Side-chain replacements in a nanobody designed against a bacterial STAS domain-containing protein

Target, a STAS domain-containing protein from Bacteria: MQIVKIKQDMDAAAMASMKSEFEVLAASPKGIRLDLEKVEFIDSSGVGGIVFLFKRLRERSLDLSLINVDGQPLRLMQELRLGFLIKDIGGDLA

Starting nanobody (numbered sequentially, without an antibody scheme): EVQLLESGGGLVQPGGSLRLSCAASGRTSSIRDLAWFRQAPGKERELVSEIYRSGRTNYADSVKGRFTISRDNSKNTLYLQMNSLKPEDTAVYYCNAISIEGGDIVQYWGQGTLVTVSS

Every structure and binding outcome described here is a computational prediction, not a measurement.

Trial 1. Binder Ile100, in CDR3, is changed to Leu, and the predicted interaction with the target is weakened relative to the parent, here the starting design. Ile100 rests against target Ile86, whereas the variant cannot be placed on the target with confidence. Leucine is equally hydrophobic but branches one carbon farther from the backbone, so shape may matter at this position. The replacement is dropped.

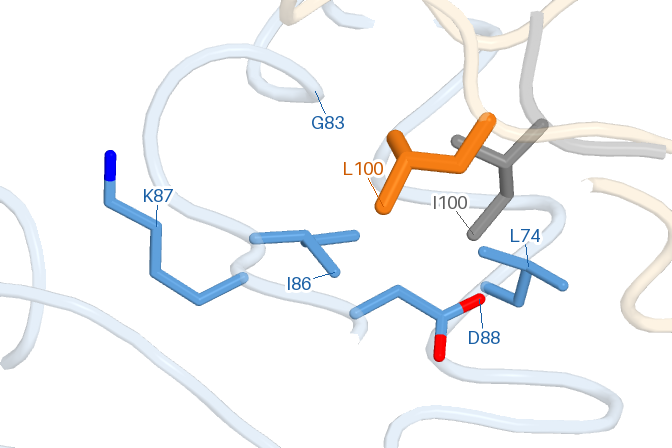
Ile100 to Leu near target Leu74, Ile86 and Asp88, with the old side chain in gray, the new one in orange and target residues in blue. The close-ups each come from a single predicted structure, whose polar contacts are dashed; the description keeps to bonds found in a majority of the models.

Trial 2. Benchmarked against the parent, the Gly103 to Asp variant ranks about equally for predicted binding. This CDR3 position forms a backbone-to-backbone hydrogen bond with target Phe84, which needs no particular side chain. Aspartate keeps the bond and also leans against Phe84, but the added contact brings no evident benefit. The parent is unchanged.

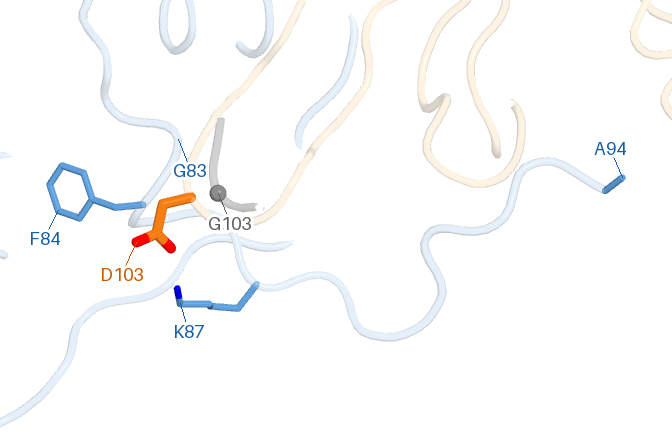
Gly103 to Asp, with target Gly83, Phe84 and Lys87.

Trial 3. The combined effect of Arg32 to Val in CDR1 and Ile105 to Ser in CDR3 is to reduce predicted target engagement. In the parent, Arg32 forms salt bridges with target Asp70 and Asp88, hydrogen-bonds to the Val69 backbone and touches Leu74. Ile105 lies against target Leu74, Met77, Gln78, Gly83 and Ile86, a largely helical and nonpolar patch. The variant has no reliable binding geometry. Losing either the charge or the hydrophobic cover could be responsible, and both replacements are discarded.

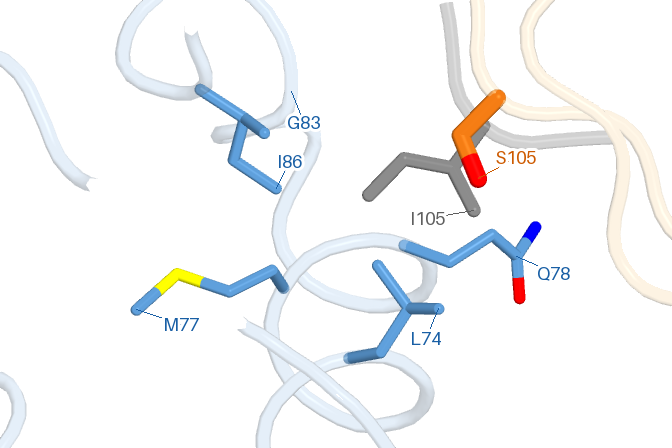
Ile105 to Ser, overlaid on the parent's pose, with target Leu74, Met77, Gln78, Gly83 and Ile86.

Trial 4. The Asn96 to Ser variant is built from the same parent and is predicted to be the weaker binder. Asn96, at the base of CDR3, hydrogen-bonds to target Arg75 on a helix. With serine, the placement of the nanobody becomes uncertain. A plausible reading is that the shorter side chain cannot reach the arginine as the amide does. Asn96 stays.

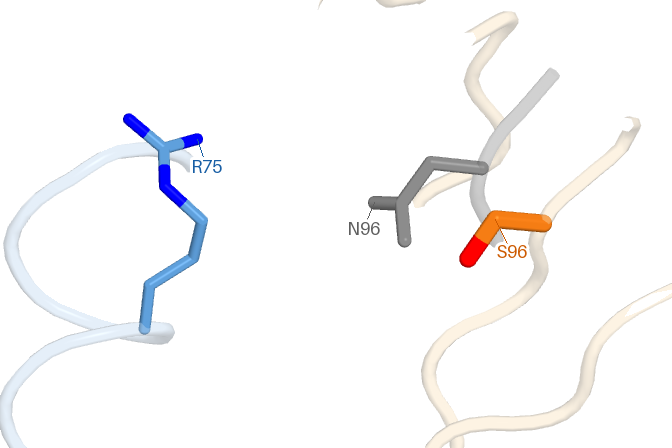
Asn96 to Ser, with target Arg75.

Trial 5. In the variant combining Asp33 to Leu in CDR1 with Arg53 to Tyr in CDR2, the modelled interaction is greatly strengthened. Asp33 hydrogen-bonds to the backbone of target Gly71 but also presses against Asp70, bringing two negative charges together. Leu33 removes that pairing and makes nonpolar contact with Gly71, Leu74 and Arg75. At position 53, a salt bridge with target Asp88 gives way to a backbone hydrogen bond to Asp70, a hydrogen bond to the Gly91 backbone and contact with Leu93. Elsewhere, binder Arg56 comes to rest against target Glu40, Arg32 loses its salt bridge with Asp70, and Gln107 loses its hydrogen bond to Gln78. Relief of repulsion and better nonpolar packing probably outweigh these losses, although the gain cannot be divided between the two replacements. This variant becomes the parent.

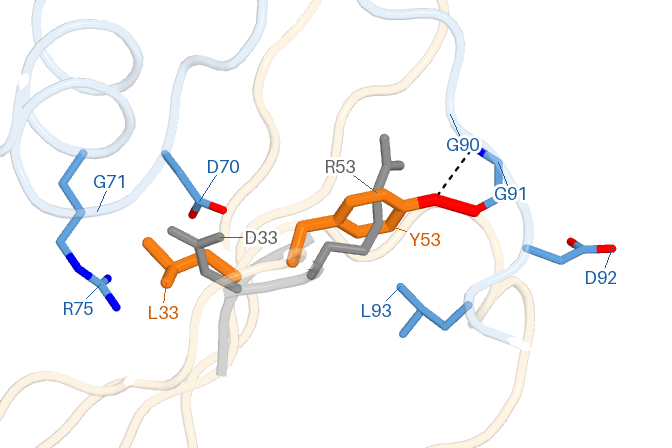
Asp33 to Leu and Arg53 to Tyr, with target Asp70, Gly71, Arg75, Gly91 and Leu93.

Trial 6. Compared with the new parent, the Ile100 to Phe variant ranks far lower for predicted binding. Ile100 now only grazes target Ile86, while the phenyl ring reaches Leu74, Ile86 and Ile89. In CDR2, however, binder Arg56 loses its contact with Glu40. The local contacts look favorable and do not explain the result; the larger ring may shift how the nanobody sits. Ile100 is retained.

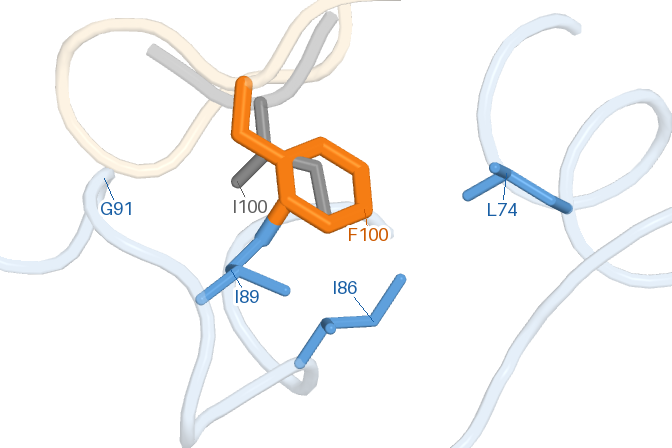
Ile100 to Phe, with target Leu74, Ile86, Ile89 and Gly91.

Trial 7. Ser54 to Tyr in CDR2, together with Ile105 to Phe, sharply reduces predicted engagement. Ser54 makes only glancing contact with target Asp70, whereas Ile105 already fits against the patch around Leu74, Met77 and Ile86. No dependable complex emerges for the variant. Both replacements add an aromatic ring, and either may crowd the interface. Neither is kept.

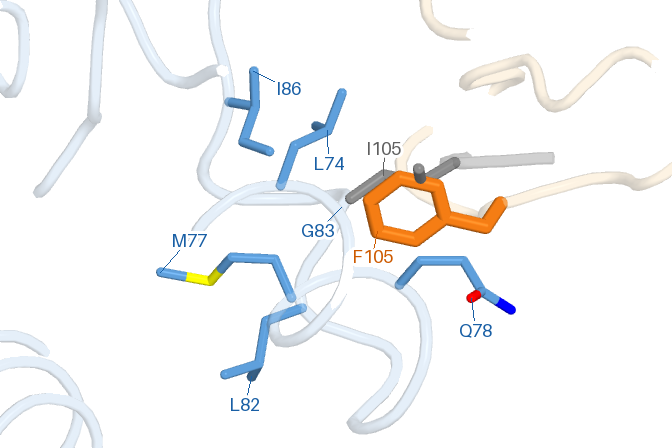
Ile105 to Phe, with target Leu74, Met77, Gln78, Gly83 and Ile86.

Trial 8. The variant carrying Glu50 to Gln and Tyr52 to Asn, both in CDR2, is expected to be a much weaker binder than the parent. Glu50 forms a salt bridge with target Arg75, and the Tyr52 ring lies over the loop residues Asp70 and Gly71. The variant's position on the target is unresolved. Glutamine preserves the length of glutamate without its charge, and asparagine covers less surface than tyrosine, so either change could contribute. The parent stands.

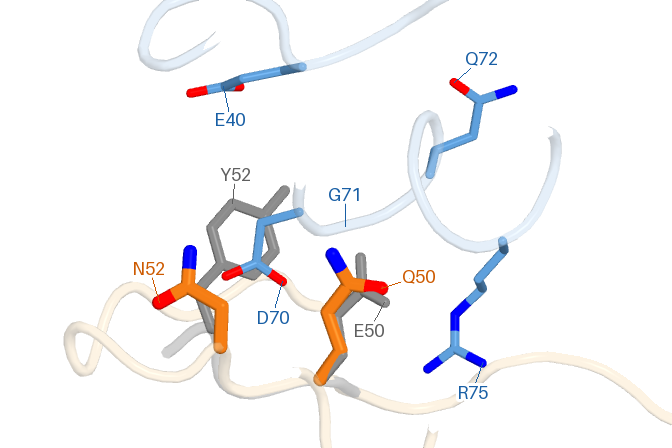
Glu50 to Gln and Tyr52 to Asn, overlaid on the parent's pose, with target Asp70, Gly71, Gln72 and Arg75.

Trial 9. In the Glu50 to Ser variant, the predicted interaction is greatly weakened. Serine has neither the charge nor the reach to reproduce the salt bridge with target Arg75, and the complex is again poorly defined. Because this replacement is made alone, it shows that position 50 matters in its own right. With trial 8, it suggests that Arg75 needs a carboxylate partner. Glu50 is kept.

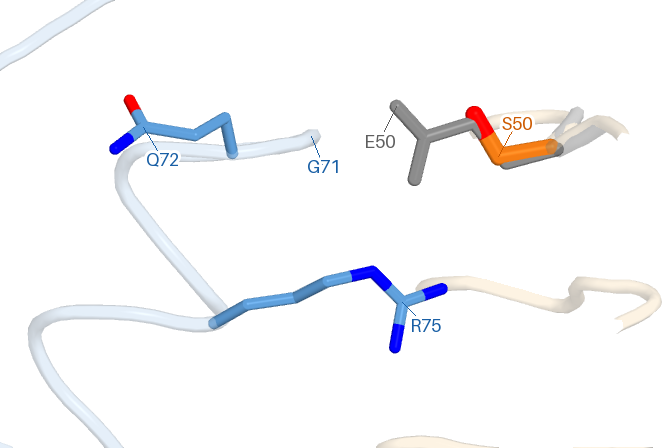
Glu50 to Ser, overlaid on the parent's pose, with target Gly71, Gln72 and Arg75.

Trial 10. Set against the parent, the Leu33 to Trp variant ranks far lower for computed binding. Leu33 sits against target Gly71, Leu74 and Arg75, where a loop runs into a helix. Glycine lets a partner come close to the backbone, and the rigid indole is probably too large for so close an approach. The prediction settles on no trustworthy arrangement, and Leu33 remains.

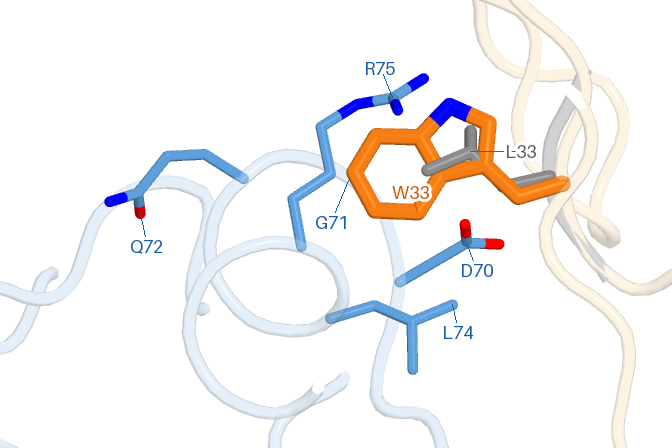
Leu33 to Trp, overlaid on the parent's pose, with target Asp70, Gly71, Leu74 and Arg75.

Trial 11. The effect of Arg32 to Ile with Tyr52 to His is a large reduction in predicted engagement. In this parent, Arg32 lies along target Asp70 and Leu74 and forms a salt bridge with Asp88, while Tyr52 covers Asp70 and Gly71. The variant does not dock convincingly. As in trial 3, a short branched residue replaces a long cation beside acidic target residues, which may be unfavorable, but the histidine could also be responsible. Both replacements are dropped.

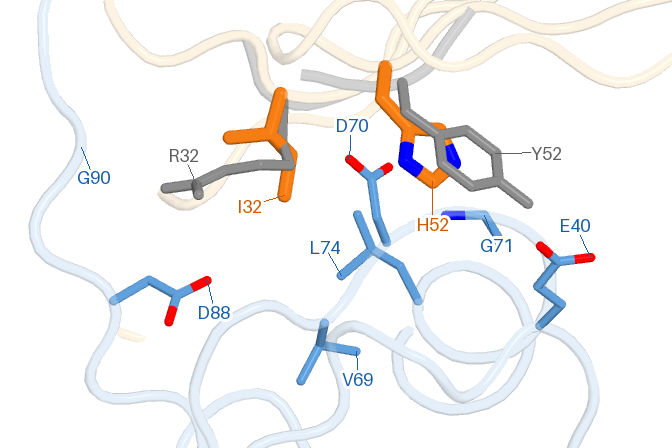
Arg32 to Ile and Tyr52 to His, overlaid on the parent's pose, with target Asp70, Gly71, Leu74 and Asp88.

Trial 12. Built from the same parent, the Gln107 to Trp variant is predicted to be much the weaker binder. Gln107, near the end of CDR3, only brushes target Arg75 and Gln78, and with tryptophan the binding mode is uncertain. Losing such light contacts hardly explains the drop. The indole may instead obstruct the target helix or disturb CDR3. Gln107 stays.

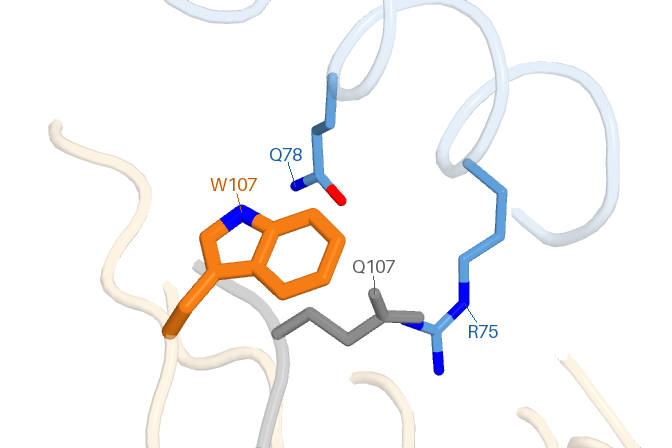
Gln107 to Trp, with target Arg75 and Gln78.

Trial 13. In the Ile98 to Leu variant, the modelled interaction is strengthened. In the parent, this CDR3 residue contacts only target Leu74, whereas leucine contacts both Leu74 and Arg75. Moving the branch point outward appears to spread the same hydrophobic bulk more effectively along the helix. The identical exchange is unfavorable at position 100, so its value depends on the local surface. The Leu98 variant becomes the parent.

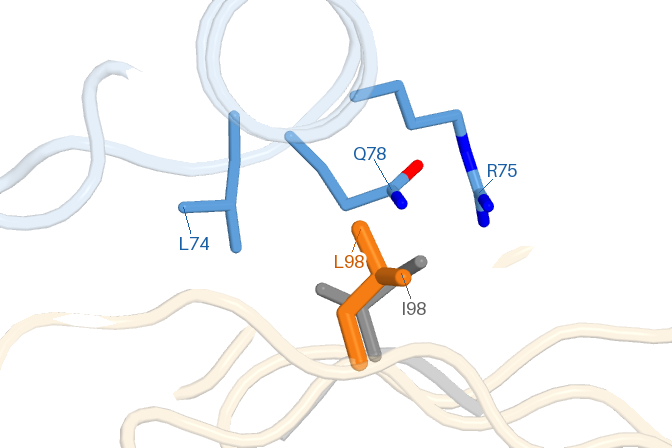
Ile98 to Leu, with target Leu74, Arg75 and Gln78.

Trial 14. Benchmarked against this parent, the variant with Tyr52 to Thr and Gly103 to Asp ranks higher for predicted binding. Thr52 keeps contact with target Asp70 but gives up Gly71. Asp103 again preserves the backbone hydrogen bond with Phe84 and adds contact with that residue. Binder Arg32 also gains contact with Asp70, and Ile100 with Asp88, hinting at a small resettling of the interface. Asp103 alone makes little difference in trial 2, but that is on a different parent, so the gain cannot be assigned to Thr52. Position 52 evidently does not require a ring. Both replacements are carried into the new parent.

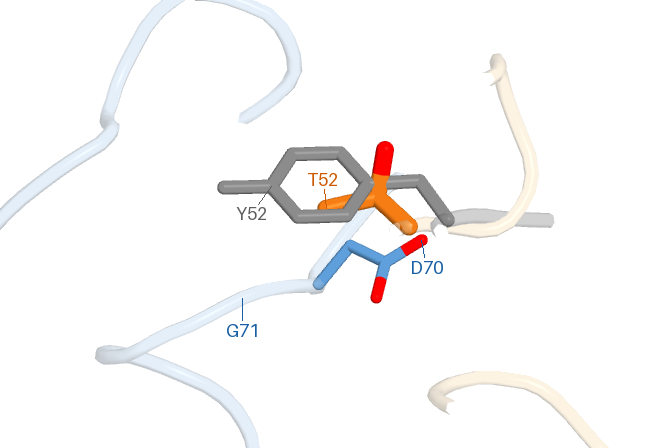
Tyr52 to Thr, with target Asp70 and Gly71.

Trial 15. Changing Tyr53 to Ile reduces predicted engagement relative to the parent. Tyr53 has a backbone hydrogen bond to target Asp70 and rests against Leu93, while Ile53 holds no persistent contact. Binder Arg56 gains a salt bridge with Asp70, but the contacts of Arg32 with Asp70 and of Ile100 with Asp88 disappear. Hydrophobicity alone seems insufficient, and the reach of the tyrosine ring toward Leu93 is probably what helps. Tyr53 is retained.

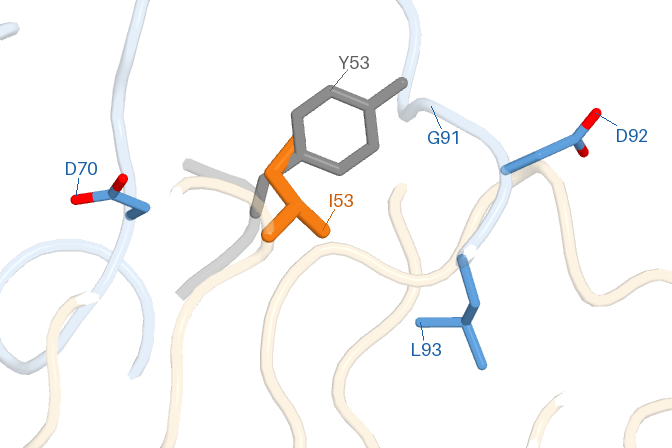
Tyr53 to Ile, with target Asp70, Gly91, Asp92 and Leu93.

Trial 16. The variant with Arg56 to Glu in CDR2 and Asn96 to Ala is expected to be a far weaker binder. In the parent, Arg56 lies against target Glu40 and forms a salt bridge with it, and Asn96 hydrogen-bonds to Arg75. The variant lacks a credible docked structure. Glutamate would face a like charge, and alanine cannot form the side-chain hydrogen bond. Trial 4 suggests that losing Asn96 is costly by itself, leaving the share of the charge reversal unknown. Neither replacement is kept.

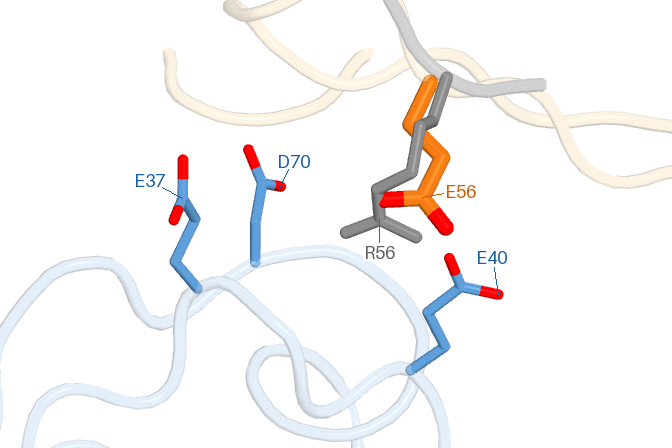
Arg56 to Glu, overlaid on the parent's pose, with target Glu37, Glu40 and Asp70.

Trial 17. In the Ile100 to Arg variant, the predicted interaction is greatly weakened. Ile100 touches target Asp88, whereas arginine forms a salt bridge with it, contacts Ile86 and hydrogen-bonds to the Ile86 backbone. Binder Arg56 also gains a salt bridge with Asp70. However, Arg32 loses contact with Asp70 and Leu74, and Tyr53 loses its backbone hydrogen bond to Asp70. As with phenylalanine, local gains accompany losses in other loops. Since leucine is also unfavorable, the compact, beta-branched shape of isoleucine may help keep the nanobody seated. The parent is unchanged.

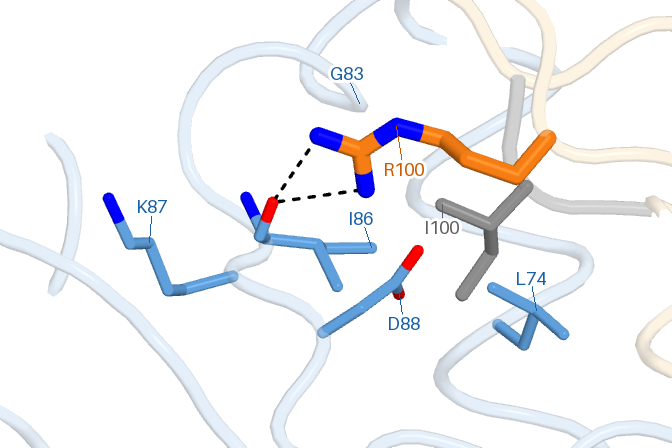
Ile100 to Arg, with target Leu74, Ile86, Lys87 and Asp88.

Trial 18. Compared with the parent, the variant with Leu33 to Glu and Arg56 to Ser ranks far lower for computed binding. Leu33 rests on target Gly71 and Arg56 pairs with Glu40, but the variant cannot be positioned reliably. Glu33 would return a negative charge to the neighborhood of Asp70, and Ser56 cannot form the salt bridge. Either could explain the result, and both are discarded.

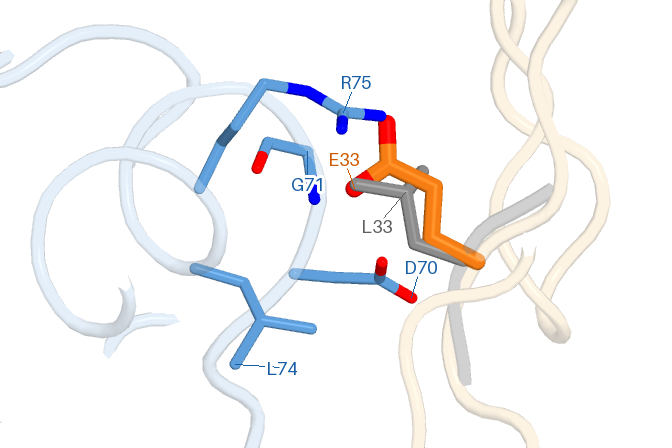
Leu33 to Glu, overlaid on the parent's pose, with target Asp70, Gly71, Leu74 and Arg75.

The best design overall is that of trial 14, carrying Asp33 to Leu, Tyr52 to Thr, Arg53 to Tyr, Ile98 to Leu and Gly103 to Asp. It ranks far above the starting design for predicted binding, and its interface is modelled with confidence.

Final sequence: EVQLLESGGGLVQPGGSLRLSCAASGRTSSIRLLAWFRQAPGKERELVSEITYSGRTNYADSVKGRFTISRDNSKNTLYLQMNSLKPEDTAVYYCNALSIEGDDIVQYWGQGTLVTVSS

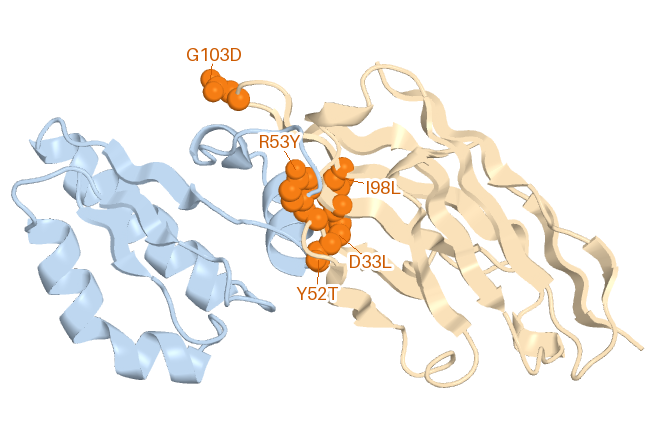
The final complex, with the target in pale blue, the binder in pale orange and side chains that differ from the start as orange spheres.

The predictions favor a binder that surrounds target Arg75 with a carboxylate at position 50 and an amide at position 96, both supported by single replacements, while framework Phe37 lies against the same arginine. Along the neighboring surface they favor medium-sized aliphatic side chains: Leu33 at Gly71, Leu98 across Leu74, Arg75 and Gln78, and Ile105 on the patch from Leu74 to Ile86. Shape matters as well as hydrophobicity, with leucine preferred at 98 and isoleucine at 100.

Around the target's loops, the favored design has a tyrosine at 53 reaching Leu93, a threonine at 52 beside Asp70, and arginines at 32 and 56 facing Asp70 and Glu40, although positions 32, 52 and 56 are changed only in pairs with others. Position 103 holds Phe84 through its backbone and accepts glycine or aspartate. The predictions argue against an acid at 33 near Asp70, against removing the polar partners of Arg75, and against large rings at 33, 100 and 107, and possibly at 54 or 105. They also disfavor new contacts at one position that come at the expense of contacts in the other loops.